The target is the Activator of Hsp90 ATPase homologue 1/2-like C-terminal domain-containing protein from Bacteroidota.

Target sequence: MEFTLKTTLNAQAKDIYNAWISSEGHTKMTGGKATASNKIGGSFTAWNGYIQGENLVLEQDKRIVQSWRTSQFESHEEDSQVEVLLVEKGDSTELTLIHSKVPESGEHYIKGWDEHYFQPMKKYFTKN

Starting binder sequence: SEELRRRFEAKADELMRRIAEEEPELRLKASYDRLRALMAEFVRENPELEDVYERHFGPGSPVGWQLASELAEKYGLPLSQ

All structures and binding changes described here are computational predictions, and none is a laboratory measurement.

Round 1 tries F57I in the binder's third helix, and the edit is predicted to be neutral. Phenylalanine and isoleucine both only graze target Gln72, so one bulky hydrophobic side chain seems able to replace the other. Binder Tyr32 gains contacts with target Ser71 and Gln72, while binder Gly60 loses its backbone hydrogen bond to target Tyr50. The starting design remains the incumbent.

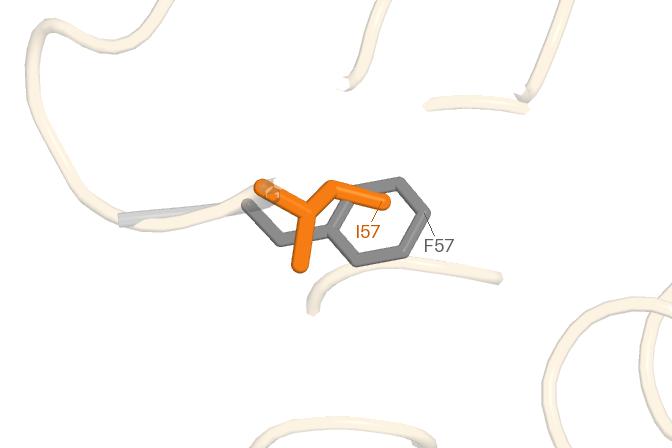
F57I, with no target residue near enough to draw; close-ups show the old side chain in gray, the new one in orange and target residues in blue. The close-ups each come from a single predicted structure, whose polar contacts are dashed; the text counts only contacts that most of the models share.

Round 2 pairs R36K in helix 2 with P62R in helix 4. Predicted binding is essentially unchanged, and neither edit is kept. Lys36 gives up the arginine's faint contact with target Gln72. Arg62 lies against the same three target rings as the proline, Trp47, Tyr50 and His116, and adds a hydrogen bond to His116, with no net benefit for the pair.

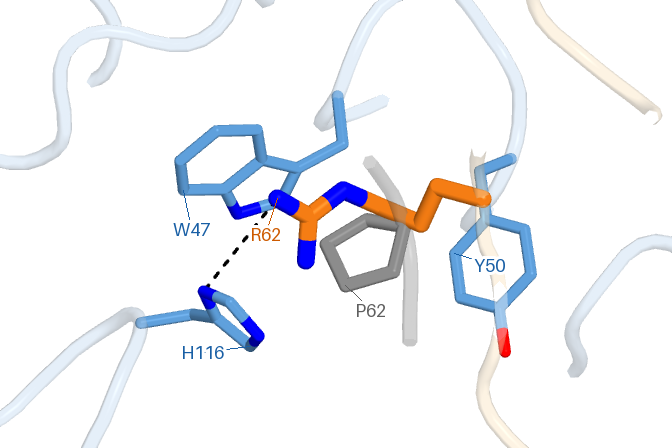
P62R beside target Trp47, Tyr50 and His116.

In round 3, P62S is predicted to be harmless, though no improvement. The small, polar serine keeps only target Tyr50 of the proline's partners, and binder Trp65 stops packing against target Asn48. Full coverage of this aromatic patch appears dispensable in the starting design, which stays in place.

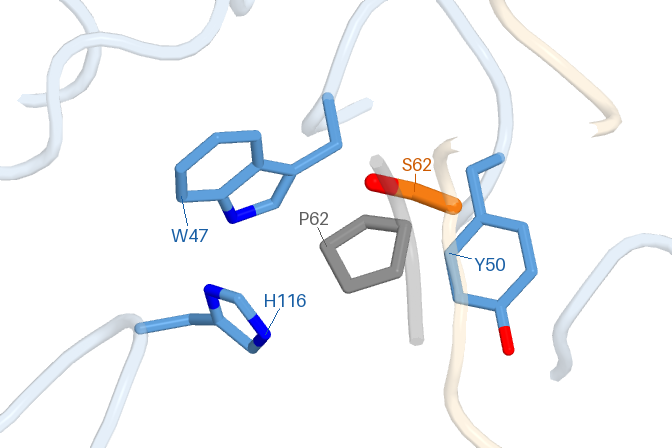
P62S with target Trp47, Tyr50 and His116.

Round 4 combines P62S with Q81T at the binder's C-terminus and ranks level with the incumbent. Ser62 again rests only on target Tyr50, and Thr81 loses the glutamine's glancing contact with target Gly49. A new hydrogen bond from binder Gln66 to target Asn48 brings no overall gain, and both edits are dropped.

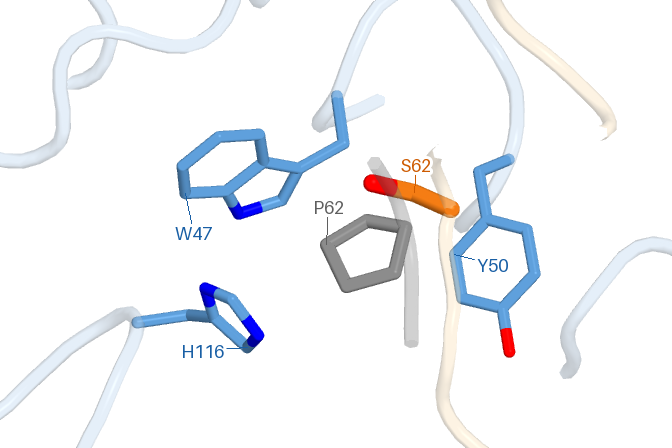
P62S, from the pair with Q81T, near target Trp47, Tyr50 and His116.

Round 5 makes two edits in helix 4, Q66Y and S69E, which together are predicted to be neutral. Where Gln66 packs only against target Trp47, the tyrosine also covers Asn48 and hydrogen-bonds to the backbone of Lys33. Glu69 turns the serine's slight touch on target Asn48 into a hydrogen bond. Exposed polar groups must shed water to pair up, which may be why the added bonds earn nothing. The incumbent stands.

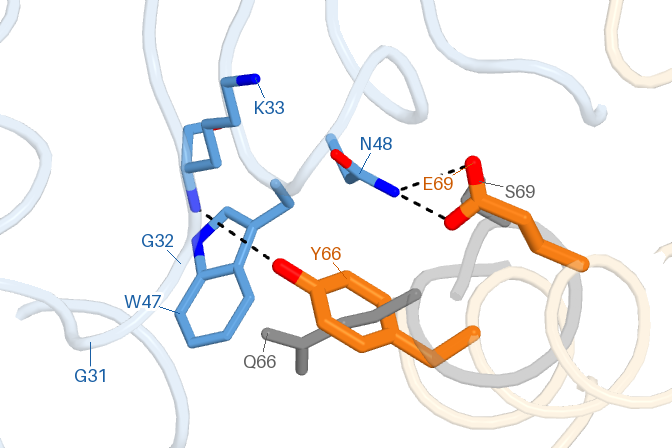
Q66Y and S69E alongside target Lys33, Trp47 and Asn48.

Round 6 brings P59A, in the loop before helix 4, together with Q66N. The design is predicted to bind about as well as the incumbent and is set aside. Ala59 keeps the proline's contact with target His108 and adds Tyr109, while the shortened Asn66 only brushes target Trp47 and Asn48. Either both edits matter little here or their effects cancel.

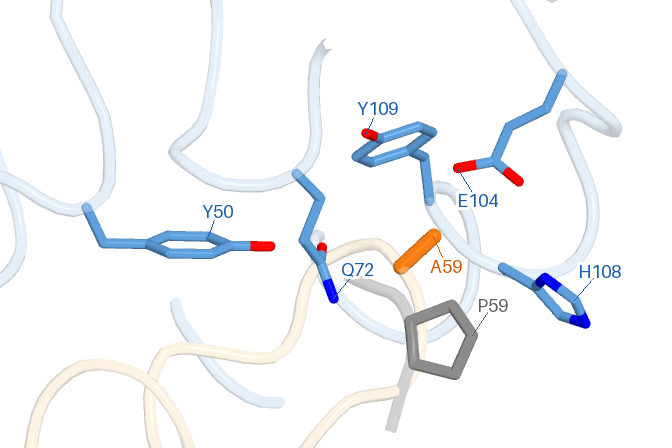
P59A near target Tyr50, Gln72, His108 and Tyr109.

Round 7 tests P62I, and predicted binding holds steady. Isoleucine's branched hydrocarbon meets target Trp47, Tyr50 and His116 just as the proline ring does. In the starting design this position accepts quite different side chains without rewarding any of those tried, so Pro62 stays.

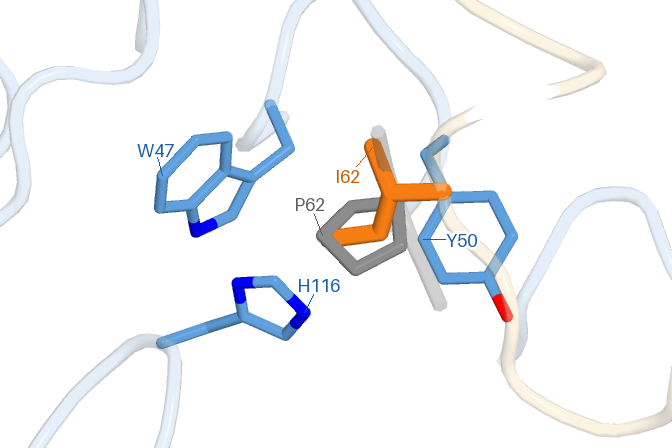
P62I against target Trp47, Tyr50 and His116.

The loop edit S61H in round 8 is predicted to be neutral. Ser61 sits at the fringe of target Tyr50, Gln72 and His116, whereas the longer histidine hydrogen-bonds to His116. Binder Arg55 also forms a salt bridge with target Glu115. These extra polar contacts are not enough to displace the incumbent.

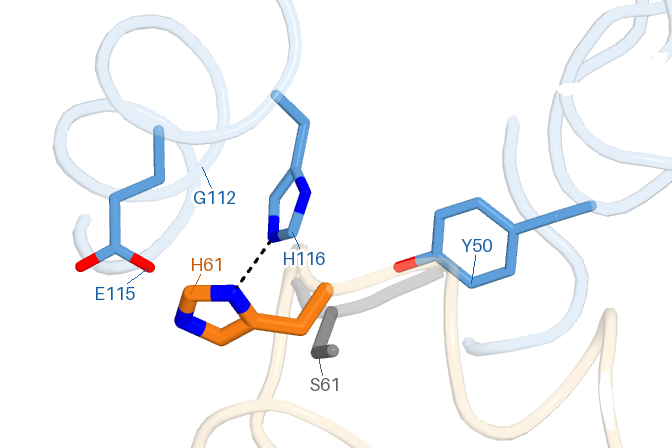
S61H with target Tyr50, Glu115 and His116.

Round 9 introduces L49F in helix 3, and predicted binding is far stronger. Neither leucine nor phenylalanine makes steady contact with the target. Elsewhere, binder Gln66 gains a hydrogen bond to the backbone of target Lys33. Binder Gly58 and Gly60 lose their backbone bonds to target Gln72 and Tyr50, and binder Trp65 leaves target Gly49. These shifts do not account for so large a gain, but the bigger ring may improve the binder's internal packing and how it presents helix 4. The L49F design becomes the incumbent.

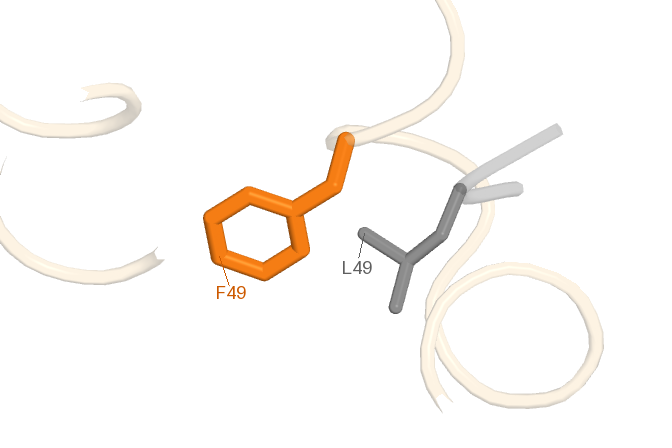
L49F, with no target residue close enough to be drawn.

In round 10, Y32S in helix 2 is predicted to be deleterious, and the tyrosine is retained. Tyr32 only skims target Gln72 in the incumbent, and serine has no lasting target contact. Binder Gln66 also loses its bond to target Lys33, although binder Trp65 regains target Gly49. With so little direct contact at stake, the ring may be serving partly to support its neighbors.

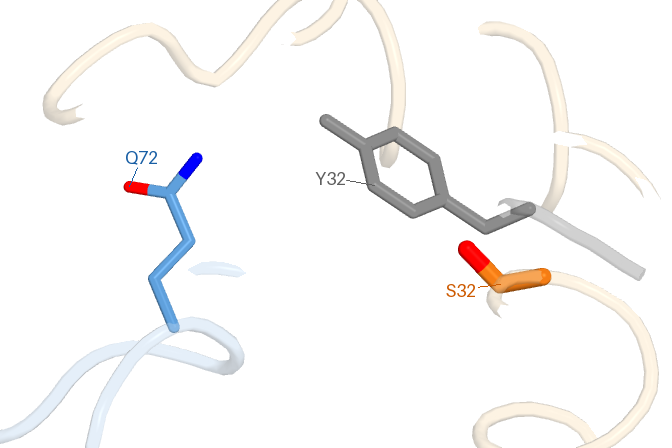
Y32S next to target Gln72.

Round 11 applies Q66N alone to the Phe49 incumbent. It is predicted to bind much worse and is rejected. Gln66 now hydrogen-bonds to the backbone of target Gly31 and Lys33 and packs against Gly32, Trp47 and Asn48. Asparagine has the same amide on a chain one carbon shorter, and it manages only a light touch on Trp47 and Asn48. New binder contacts with target Ser71 and Gln72 do not compensate. The same edit was tolerated alongside P59A in round 6, perhaps because Gln66 then had less to lose.

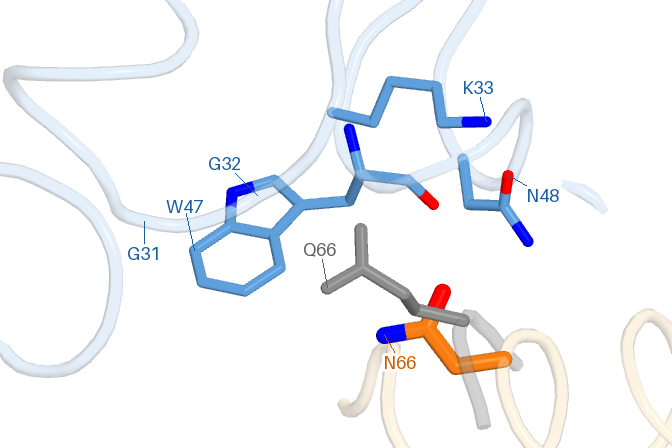
Q66N facing target Gly31, Gly32, Lys33, Trp47 and Asn48.

Round 12 joins G58S in the loop with S69A in helix 4. The pair is predicted to be beneficial, and both edits enter the incumbent. Position 58 has no steady target contact before or after, and Ala69 packs against target Asn48 as the serine did, so the contacts offer no explanation. Serine may restrain the loop more than glycine does, and alanine generally favors helices, but neither edit can be credited separately.

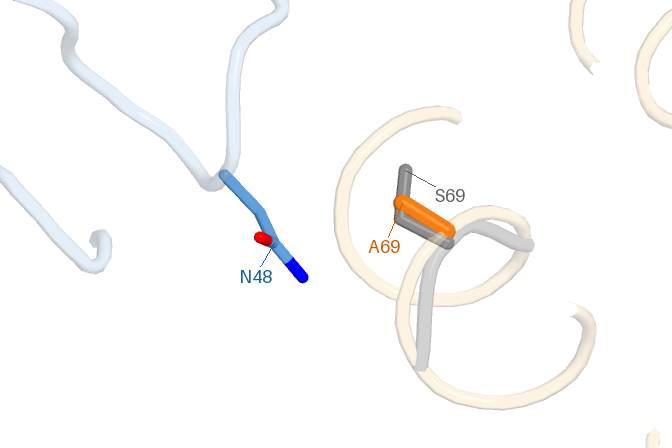
S69A beside target Asn48.

With Q66M in round 13, the design is predicted to bind better, and methionine is carried forward. It gives up the glutamine's hydrogen bonds to target Gly31 and Lys33 but keeps the packing on Trp47 and Asn48. Binder Lys29 gains packing and a hydrogen bond at target Ser71, and binder Tyr32 gains a hydrogen bond to target Gln72, while binder Ala69 slips off target Asn48. The glutamine's bonds are evidently not essential. Taken with the asparagine and tyrosine variants, this suggests that reaching Trp47 and Asn48 matters more, and a flexible, nonpolar side chain is well suited to lying on a tryptophan.

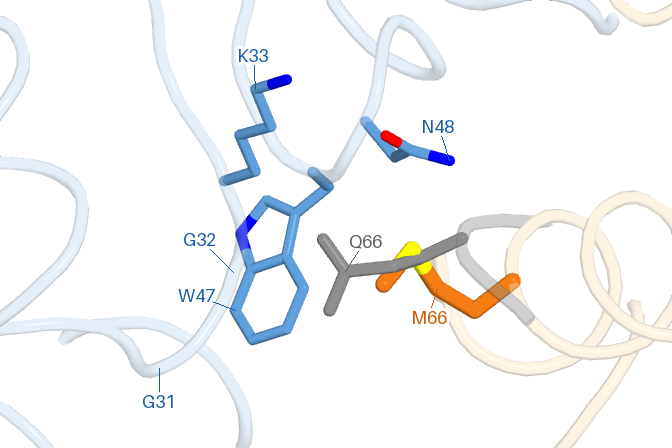
Q66M with target Gly31, Lys33, Trp47 and Asn48.

Round 14 tries F57A, which ranks far worse and is discarded. The backbone hydrogen bond from position 57 to target Gln72 survives, but the surroundings rearrange. Binder Arg36 leaves target Gln72 and binder Pro59 loses its backbone bond to target Tyr50, while binder Glu54, Ser58 and Gly60 form new hydrogen bonds to the target. Since isoleucine was tolerated in the starting design, the likely requirement is hydrophobic bulk that braces the end of helix 3 and the following loop.

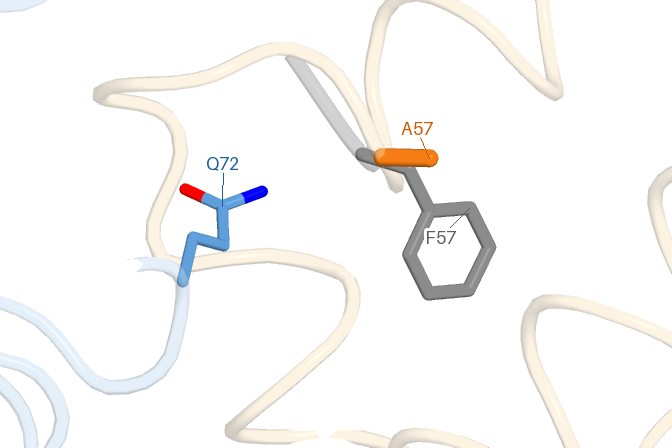
F57A near target Gln72.

Round 15 makes P62T and W65Y in helix 4. Predicted binding is far weaker, and the incumbent is unchanged. No reliable bound arrangement emerges, so the new contacts cannot be read. In the incumbent, Pro62 covers target Trp47, Tyr50 and His116, while Trp65 spans target Asn48, Gly49, Tyr50 and Ser71 and hydrogen-bonds to the Asn48 backbone. The earlier tolerance at position 62 points suspicion at losing the broad indole and its NH. However, those tests used the starting design, and W65Y is never tried alone.

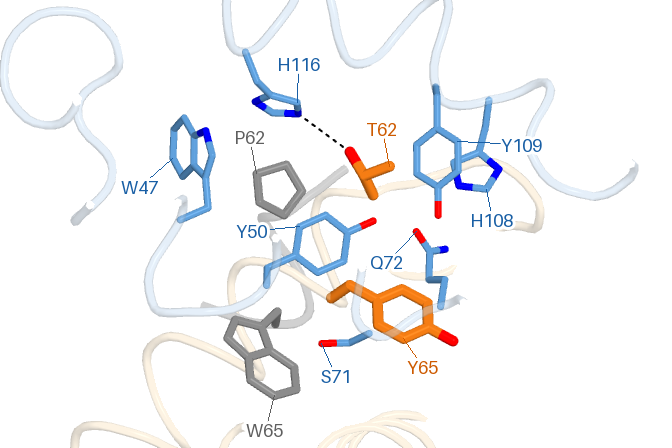
W65Y and P62T with target Trp47, Tyr50, Ser71 and His116.

In round 16, Y32F is predicted to be harmful, so Tyr32 stays. Phenylalanine still packs against target Gln72 but lacks the hydroxyl that hydrogen-bonds to it. Binder Arg36 also comes off Gln72, and backbone bonding to target Tyr50 moves from binder Pro59 to Gly60 and Ser61. As serine fared worse too, the position seems to need both the ring and a hydroxyl at its tip.

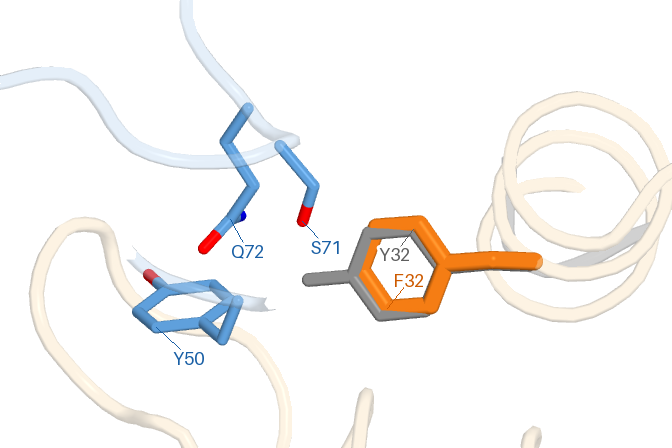
Y32F alongside target Tyr50, Ser71 and Gln72.

Round 17 changes two adjacent loop residues with P59Q and G60D. The result is predicted to bind far worse, and neither edit is adopted. Pro59 packs against target His108 and Tyr109 and makes a backbone bond to Tyr50, whereas Gln59 only grazes target Gln72. Asp60 settles on target His108, which the glycine merely brushed. The binder shifts on the target: its Trp65 and Met66 find additional partners, while its Lys29 loses target Ser71 and its Tyr32 loses the bond to target Gln72. Proline and glycine have unusual backbone preferences, so the loop may have lost its shape, though the two effects cannot be separated.

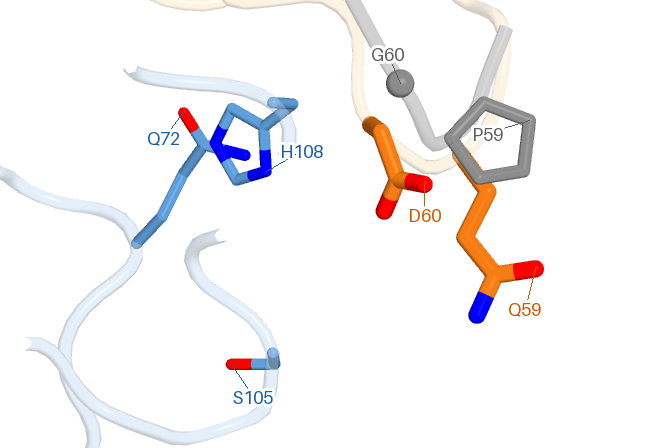
P59Q and G60D near target Gln72, Ser105 and His108, with the old binder laid onto the new pose.

The best design overall is the round 13 incumbent, which carries L49F, G58S, Q66M and S69A. It is predicted to bind far better than the start, with a confidently modelled interface.

Final binder sequence: SEELRRRFEAKADELMRRIAEEEPELRLKASYDRLRALMAEFVRENPEFEDVYERHFSPGSPVGWMLAAELAEKYGLPLSQ

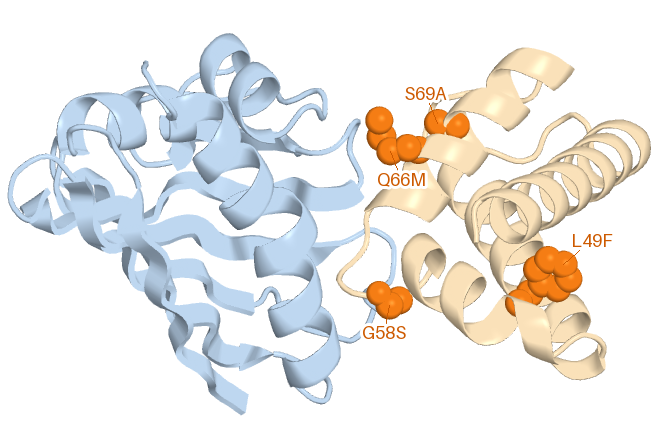
The whole final complex, with the target in pale blue, the binder in pale orange and the side chains that differ from the start as orange spheres.

For this target, the predictions favor a binder that lays helix 4 across the surface around target Trp47, Asn48 and Tyr50. Binder Trp65 has the broadest footprint and is best preserved. Position 66 does best with methionine, which is long enough to pack against target Trp47 and Asn48. Proline fits at 62, although the starting design accepts alternatives.

Beside this patch, binder Lys29 holds target Ser71, and binder Tyr32 offers target Gln72 both a ring and a hydroxyl, with binder Arg36 packing alongside. In the loop, binder Pro59 rests on target His108 and Tyr109, and nearby binder Arg55 pairs with target Glu115. Behind the contact surface, the predictions favor phenylalanine at binder position 49, a bulky hydrophobic residue at 57, and Ser58 together with Ala69.

The changes to avoid are shortening position 66 to asparagine, shrinking 57 to alanine, removing the ring or hydroxyl of Tyr32, and the paired edits P62T with W65Y and P59Q with G60D. Extra hydrogen bonds at positions 61, 62 and 69 bring no predicted gain in the variants tried, while the largest predicted improvement comes from a residue with no steady target contact.